Designing a minibinder for a MarR-type protein

A lone tyrosine, set in a loop between an arginine and an aspartate, stands out in a largely helical site of hydrophobic side chains and arginines. The target is an HTH marR-type domain-containing protein from Pseudonocardiaceae, possibly one domain of it, and the binder has 93 residues. All structures and binding effects here, however plausible, are computed rather than measured.

Target sequence: MTGGAFPVADGGRVDPVVETVGLLLELTEHLKDRFVAVSAEMGVSMAQARTLLRIEGSASMRELAARTRYDASNMTGIVEGLRAKGLVDRRTLSADRRVRLVVLTEEGAALQGRLRGALARNVPAVGELSPADREALRAILLRALRRS

Starting binder: PSIDDFSLADLSSGDPDPVQAQLDIFEEYIDENADDEEERKRLAAEVYDKFMADVNQLFRENGTDNPEPERLLLFADFFFLFLLLFIRIRRSR

The two are predicted to dock like this:
């Protein structure tokens, strides 16, 4: 998939806000293409990869749906695909059998680590920033994401 | 424009840049309906929620292994983060 760059304004100067959004969208398309390629290389769909990355050892179906923004029926299908690939198991919490946990298998945890490593290595635009610039970008992003 | 004008089906139209078309609709809707930064955030969240509902519906219709809804979901996550920055930066000028 190719992301579109914003066209240059009609011969005048580009509004700096519009230019910034355009550059961020271009970066987003590169990150998306990279994530697609990495997920496919590891034999999982993007939805499966996103879900794997949200499991810290274990997670409930409700937590995963909330963290990924998938609805409950879609999350069920994604988790079943991961289970069929041996990357997760389902467990019932012994203290409350109504709680259904999705637990990483050893293979799932290994794949999760490989996904994280591959994504970190393959974002050169961010990796080439100075440590100070990366921290500033992180702070900006956390402000945009916080508690809205 | 109304919030119902936002549609994932329009991303597959023959227009040169479906992302730009959605941005134009979003900006017009926000500009017509919001008087301040908090209202712009609220309306941006409504657009994001509508977009996410459409993506989830496409998964239900096409299966969770279909890459088309997956690509749109990744786009939505990054797109609306950057729109929130855009809304804040634009109002500060």
């Amino acid at each position: 998939m190719t992301g579109g760059a914003f066209p240059v304004a009609d011969g005048g100067r580009v509004d700096p806000v519009v230019e910034t959004v355009g550059l961020l969208l271009e970066l987003t398309e590169h990150l998306k293409d990279r994530f697609v390629a990495v997920s496919a290389e590891m034999g999982v769909s993007m939805a499966q990869a996103r879900t794997l990355l949200r499991i810290e050892g274990s997670a409930s179906m409700r937590e995963l749906a909330a963290r990924t923004r998938y609805d409950a029926s879609n999350m069920t299908g994604i988790v079943e695909g991961l289970r069929a690939k041996g990357l997760v198991d389902r467990r019932t919490l012994s203290a409350d059998r109504r709680v259904r946990l999705v637990v990483l298998t050893e293979e799932g945890a290994a794949l999760q680590g490989r996904l994280r490593g591959a994504l970190a290595r393959n974002v050169p635009a961010v990796g080439e920033l100075s440590p100070a610039d990366r921290e500033a970008l992180r702070a900006i992003l956390l402000r945009a994401l916080r508690r809205s | 424009p109304s919030i119902d004008d936002f549609s994932l089906a329009d991303l597959s139209s023959g227009d040169p840049d479906p992302v730009q078309a959605q941005l134009d609709i979003f900006e017009e809707y926000i500009d017509e309906n919001a008087d301040d930064e908090e209202e712009r955030k609220r309306l941006a969240a409504e657009v994001y929620d509508k977009f996410m509902a459409d993506v989830n519906q496409l998964f239900r219709e096409n299966g969770t292994d279909n890459p088309e809804p997956e690509r749109l979901l990744l786009f939505a996550d990054f797109f609306f983060l950057f729109l929130l920055l855009f809304i804040r930066i634009r109002r500060s000028r």

The starting binder has no reliably predicted pose. Each trial changes the running best and is compared with it.

Problem: Would you expect R71Y+L81A to destabilise the binder–target complex?

Solution: Yes, it is likely destabilised. In the binder's fourth helix, an aromatic ring replaces a positive charge and a leucine shrinks. Neither version docks reliably, so contacts cannot explain the result.

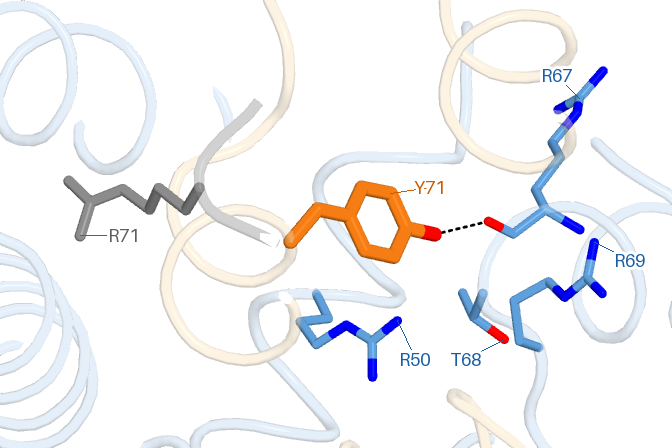
R71Y in overlay near target R50, R67, T68 and R69, with the old side chain gray, the new orange and target residues blue. In every panel, a dashed line is a polar contact in that particular model; the text goes by what most predictions agree on, which may be fewer bonds.

Problem: Suppose L23E+I89A were present. Would this become a poorer binder?

Solution: Yes, a poorer one is predicted. The second and fourth helices each give up a large hydrophobic side chain. That may remove useful packing surface, but there is no dependable pose to check.

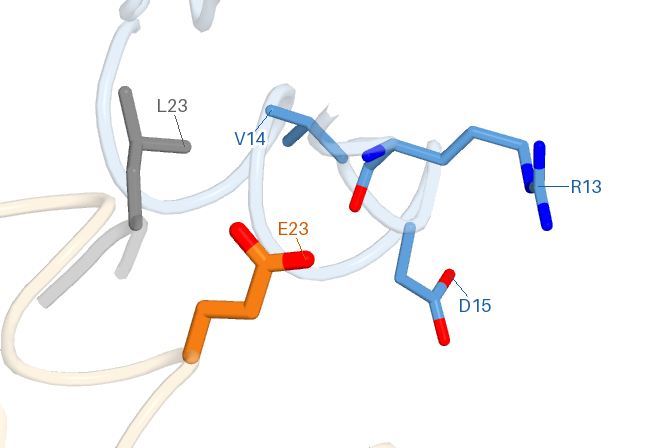
L23E in overlay near target R13, V14 and D15.

Problem: Categorise R60S+F79I: affinity-enhancing, affinity-reducing or affinity-neutral.

Solution: Affinity-reducing, by prediction. The third helix loses a charge and the fourth an aromatic ring. Placement stays uncertain, leaving the cause open.

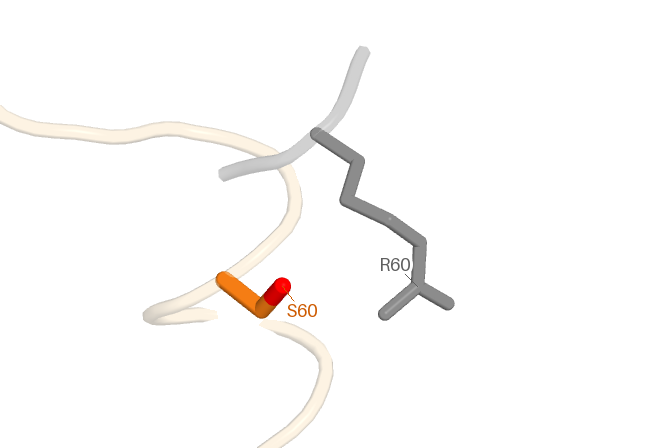
R60S in overlay, with no target residue near enough to draw.

Problem: Would you expect L73A+F82L to destabilise the complex?

Solution: Yes, it is likely less stable. Both changes trim hydrophobic side chains on the fourth helix, again without a trustworthy pose. The starting design remains the running best.

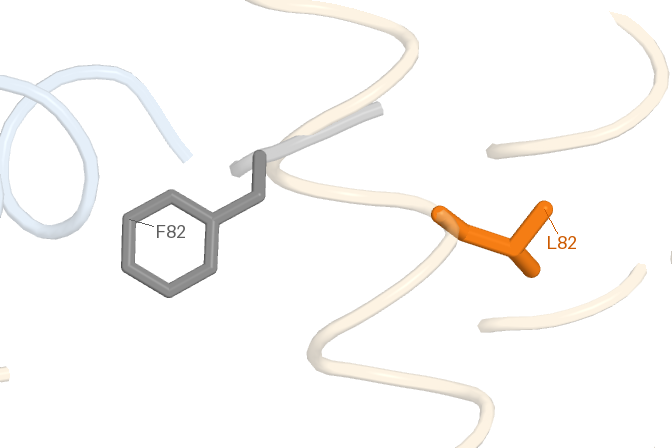
F82L in overlay, with no target residue close enough to show.

Problem: Suppose K41R+R88L were present. Would binding suffer?

Solution: No, it is predicted to improve, and a credible pose appears. Binder R41, on the third helix, hydrogen-bonds to the backbone of target R143 and A144 and lies against target R146 despite their like charges. Binder L88, on the fourth helix, packs against target R143 and A144.

Arginine offers more hydrogen-bond donors than lysine, while leucine removes a positive charge beside an arginine-rich stretch of the target. Either could help, and both are carried forward.

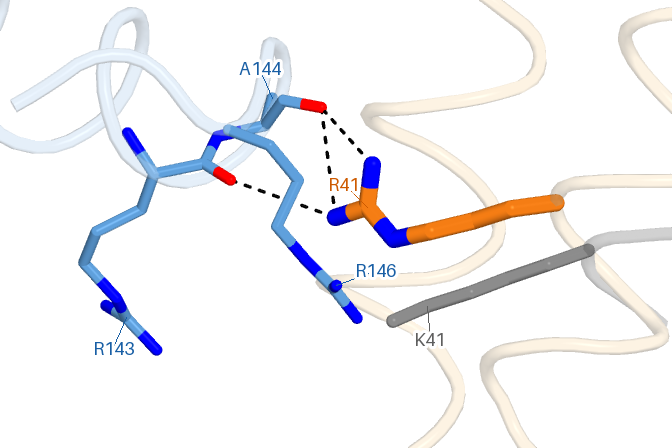
K41R with target R143, A144 and R146.

Problem: Categorise L74A+L84R by its effect on affinity.

Solution: Strongly affinity-reducing in the prediction. On the running best's fourth helix, L74 rests against target K32, F35 and M46, and L84 against target A144. With the changes, no reliable pose remains. Alanine probably leaves a gap, and arginine brings charge to a nonpolar contact.

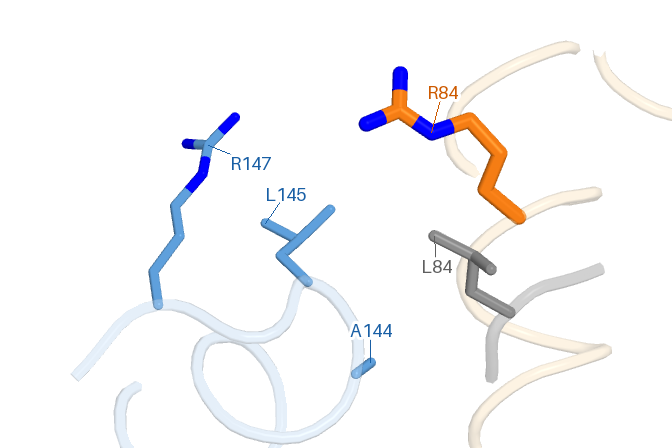
L84R in overlay near target A144, L145 and R147.

Problem: Would you expect R71M+L84M to destabilise the complex?

Solution: Yes, it is likely much less stable. Binder R71 only grazes target M46, while binder L84 covers target A144, and the variant has no dependable pose. Methionine is hydrophobic too, so leucine's branched shape may matter at 84, although R71M could be responsible instead.

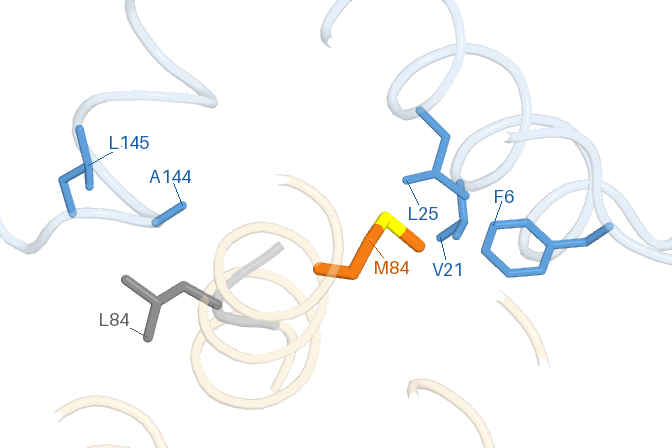
L84M in overlay near target F6, V21, L25, A144 and L145.

Problem: Suppose R41F+L88R were present. Would this become a poorer binder?

Solution: Yes, a poorer one is expected. Binder F41 still lies against target R146, but its ring cannot make arginine's hydrogen bonds to the target backbone. Restoring binder R88 trades packing on target R143 and A144 for a like charge near target R146. Elsewhere, binder R93 loses a salt bridge to target D15, and binder R91 leaves the like-charged target R143. This fits the earlier gain without separating the two positions.

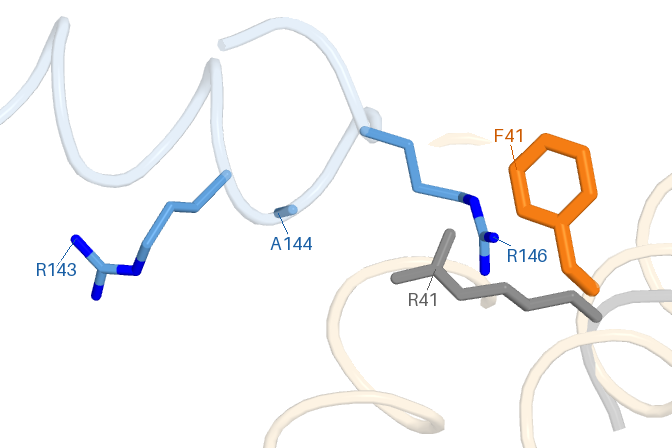
R41F with target R143, A144 and R146.

Problem: Categorise D49N+L84E by its effect on affinity.

Solution: Strongly affinity-reducing, as modelled. Binder D49, on the third helix, forms a salt bridge with target R69 that neutral asparagine cannot keep, and glutamate puts charge where leucine meets target A144. The pose becomes uncertain. Arginine, methionine and glutamate at 84 all accompany large losses, suggesting a preference for leucine, though none is tried alone.

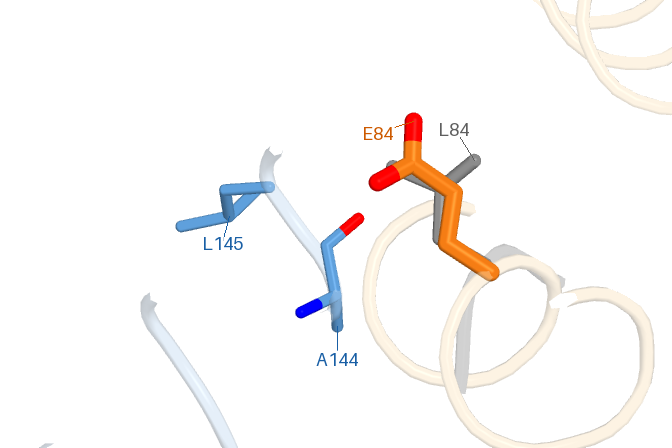
L84E in overlay near target A144 and L145.

Problem: Would you expect F78L+L88Y to destabilise the complex?

Solution: Yes, a large loss of stability is likely. On the fourth helix, binder F78 spans target T28, L31 and K32, and binder L88 sits against target R143 and A144. The variant cannot be placed reliably. Leucine may underfill the first patch, or tyrosine may crowd the second.

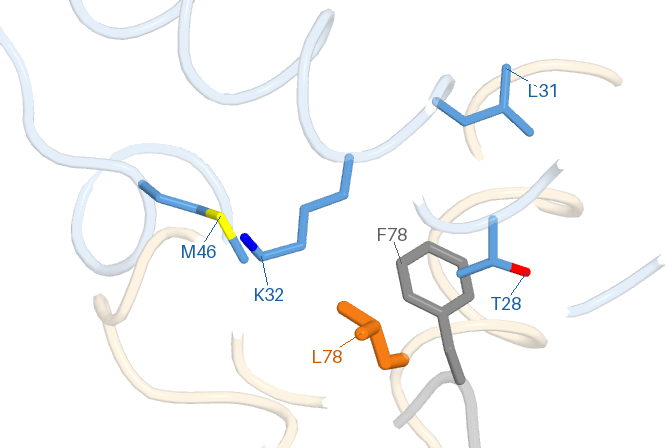
F78L with target T28, L31, K32 and M46.

Problem: Suppose P16R+E70Q were present. Would binding suffer?

Solution: No, it is predicted to be far better. In a binder loop, P16 only brushes target G3, whereas R16 packs against target F6. On the fourth helix, binder E70 hydrogen-bonds to target S45 and the M46 backbone, and packs against both residues. Q70 instead bonds to the backbone of target M46 and A47.

Binder M52, F59 and L73 gain packing on target Y70, A47 and M46 respectively, while binder R41 loses its bond to target R143. A neutral amide may be easier to bury than a carboxylate, but the credit cannot be divided. Both changes join the running best.

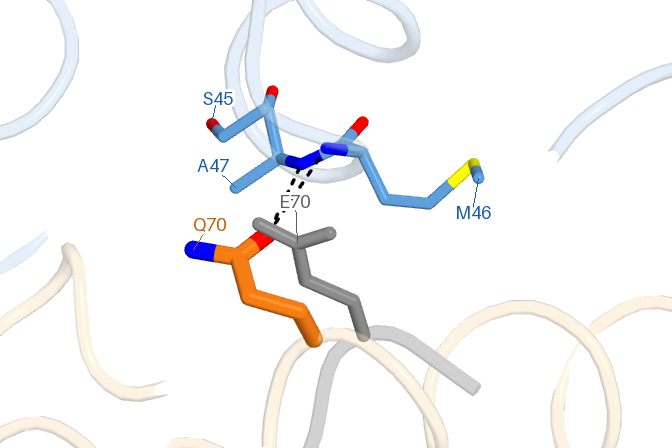
E70Q with target S45, M46 and A47.

Problem: Categorise L73A+F82L, now made in this running best.

Solution: Affinity-enhancing, by prediction. Binder L73 touches target M46, A47, R50 and Y70, while A73 keeps only R50. Binder L82 retains phenylalanine's contacts with target L24 and L25 but not T28. Binder Q70 gains a hydrogen bond to target S45 and packing on A47, binder R71 settles against target M46, and binder F59 leaves target A47.

Smaller side chains may let the fourth helix seat more closely. The same pair sets the starting design back, so its value depends on the rest of the binder. Here it is carried forward.

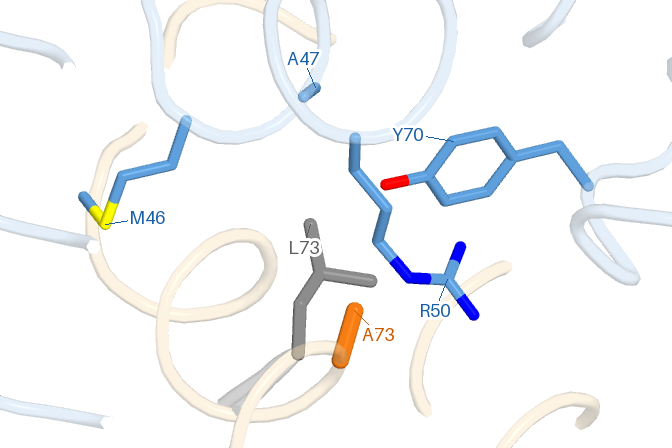
L73A with target M46, A47, R50 and Y70.

Problem: Would you expect E38D+T64I to destabilise the complex?

Solution: Yes, it is likely destabilised severely. Binder E38, on the third helix, forms a salt bridge with target R146, and binder T64, in a loop, touches target N74 and I78. No reliable pose survives. Aspartate may fall short of the arginine, or the bulkier, nonpolar isoleucine may disturb the loop.

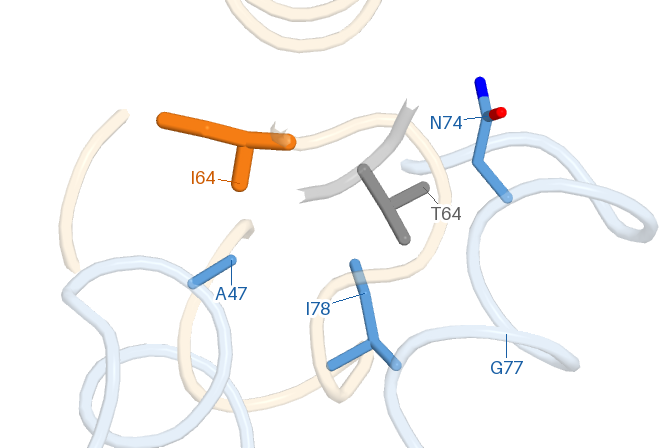
T64I in overlay near target A47, N74, G77 and I78.

Problem: Suppose F59N+T64I were present. Would this become a poorer binder?

Solution: Yes, a far poorer one is predicted. Binder F59, on the third helix, lies against target Y70 and N74, close to the contact made by binder T64. The pose again becomes uncertain. Asparagine probably cannot replace the ring's broad surface, though T64I is also suspect, appearing in both this loss and the previous one.

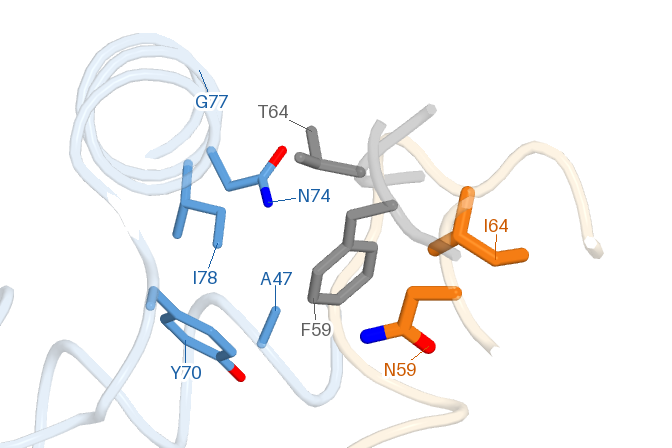
F59N+T64I in overlay near target A47, Y70, N74, G77 and I78.

Problem: Categorise A45D+F59N by its effect on affinity.

Solution: Strongly affinity-reducing in the model. Binder position 45, on the third helix, makes no lasting target contact either way, while N59 loses phenylalanine's packing on target Y70 and N74. The pose shifts: binder E37 and E38 lose their salt bridges to target R146, and binder Q70 its bond to target S45. The missing ring is a plausible cause, but an aspartate at 45 could also unsettle the binder's helix.

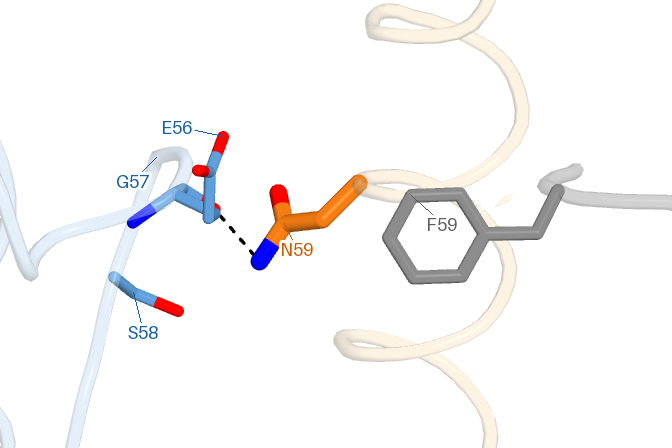
F59N in overlay near target E56, G57 and S58.

The best design overall carries P16R+K41R+E70Q+L73A+F82L+R88L. It is predicted to bind far better than the start, with a confidently modelled interface.

Final binder: PSIDDFSLADLSSGDRDPVQAQLDIFEEYIDENADDEEERRRLAAEVYDKFMADVNQLFRENGTDNPEPQRLALFADFFFLLLLLFILIRRSR

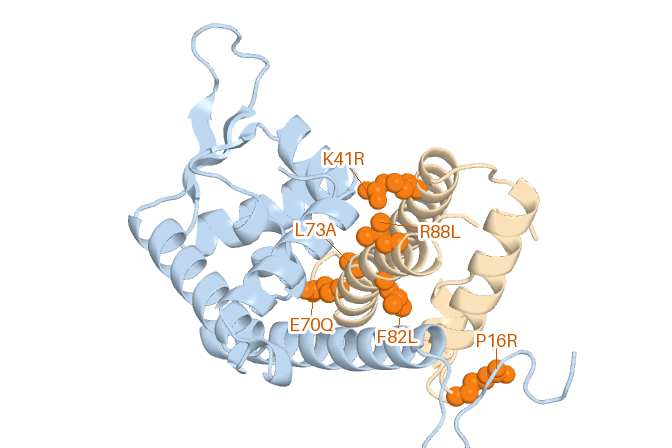
The whole final complex, with the target pale blue, the binder pale orange and side chains that differ from the start as orange spheres.

What does this target want? The predictions favor a hydrophobic face on the binder's fourth helix: L74 against target F35 and M46, F78 across target T28, L31 and K32, L82 against target L24 and L25, and L84, L85 and L88 around target A144. The smaller A73 and L82 are favored together in the improved binder, but not in the starting one.

Around that face, they favor binder R41 and Q70 bonding to the target backbone, aromatic F59 against target Y70, and threonine at 64. Binder R16 arrives with Q70, though it makes no evident contact in the final model. Acidic side chains meet the target's arginines: binder E37 and E38 pair with R146, D49 with R69, and D77 with R50 and R54, although E37 and D77 are never varied.

The predictions argue against replacing binder L84, putting arginine or tyrosine at 88, shrinking L74, F78 or F59, and shortening E38 or neutralising D49. Since every trial pairs two changes, these preferences for single positions remain inferences.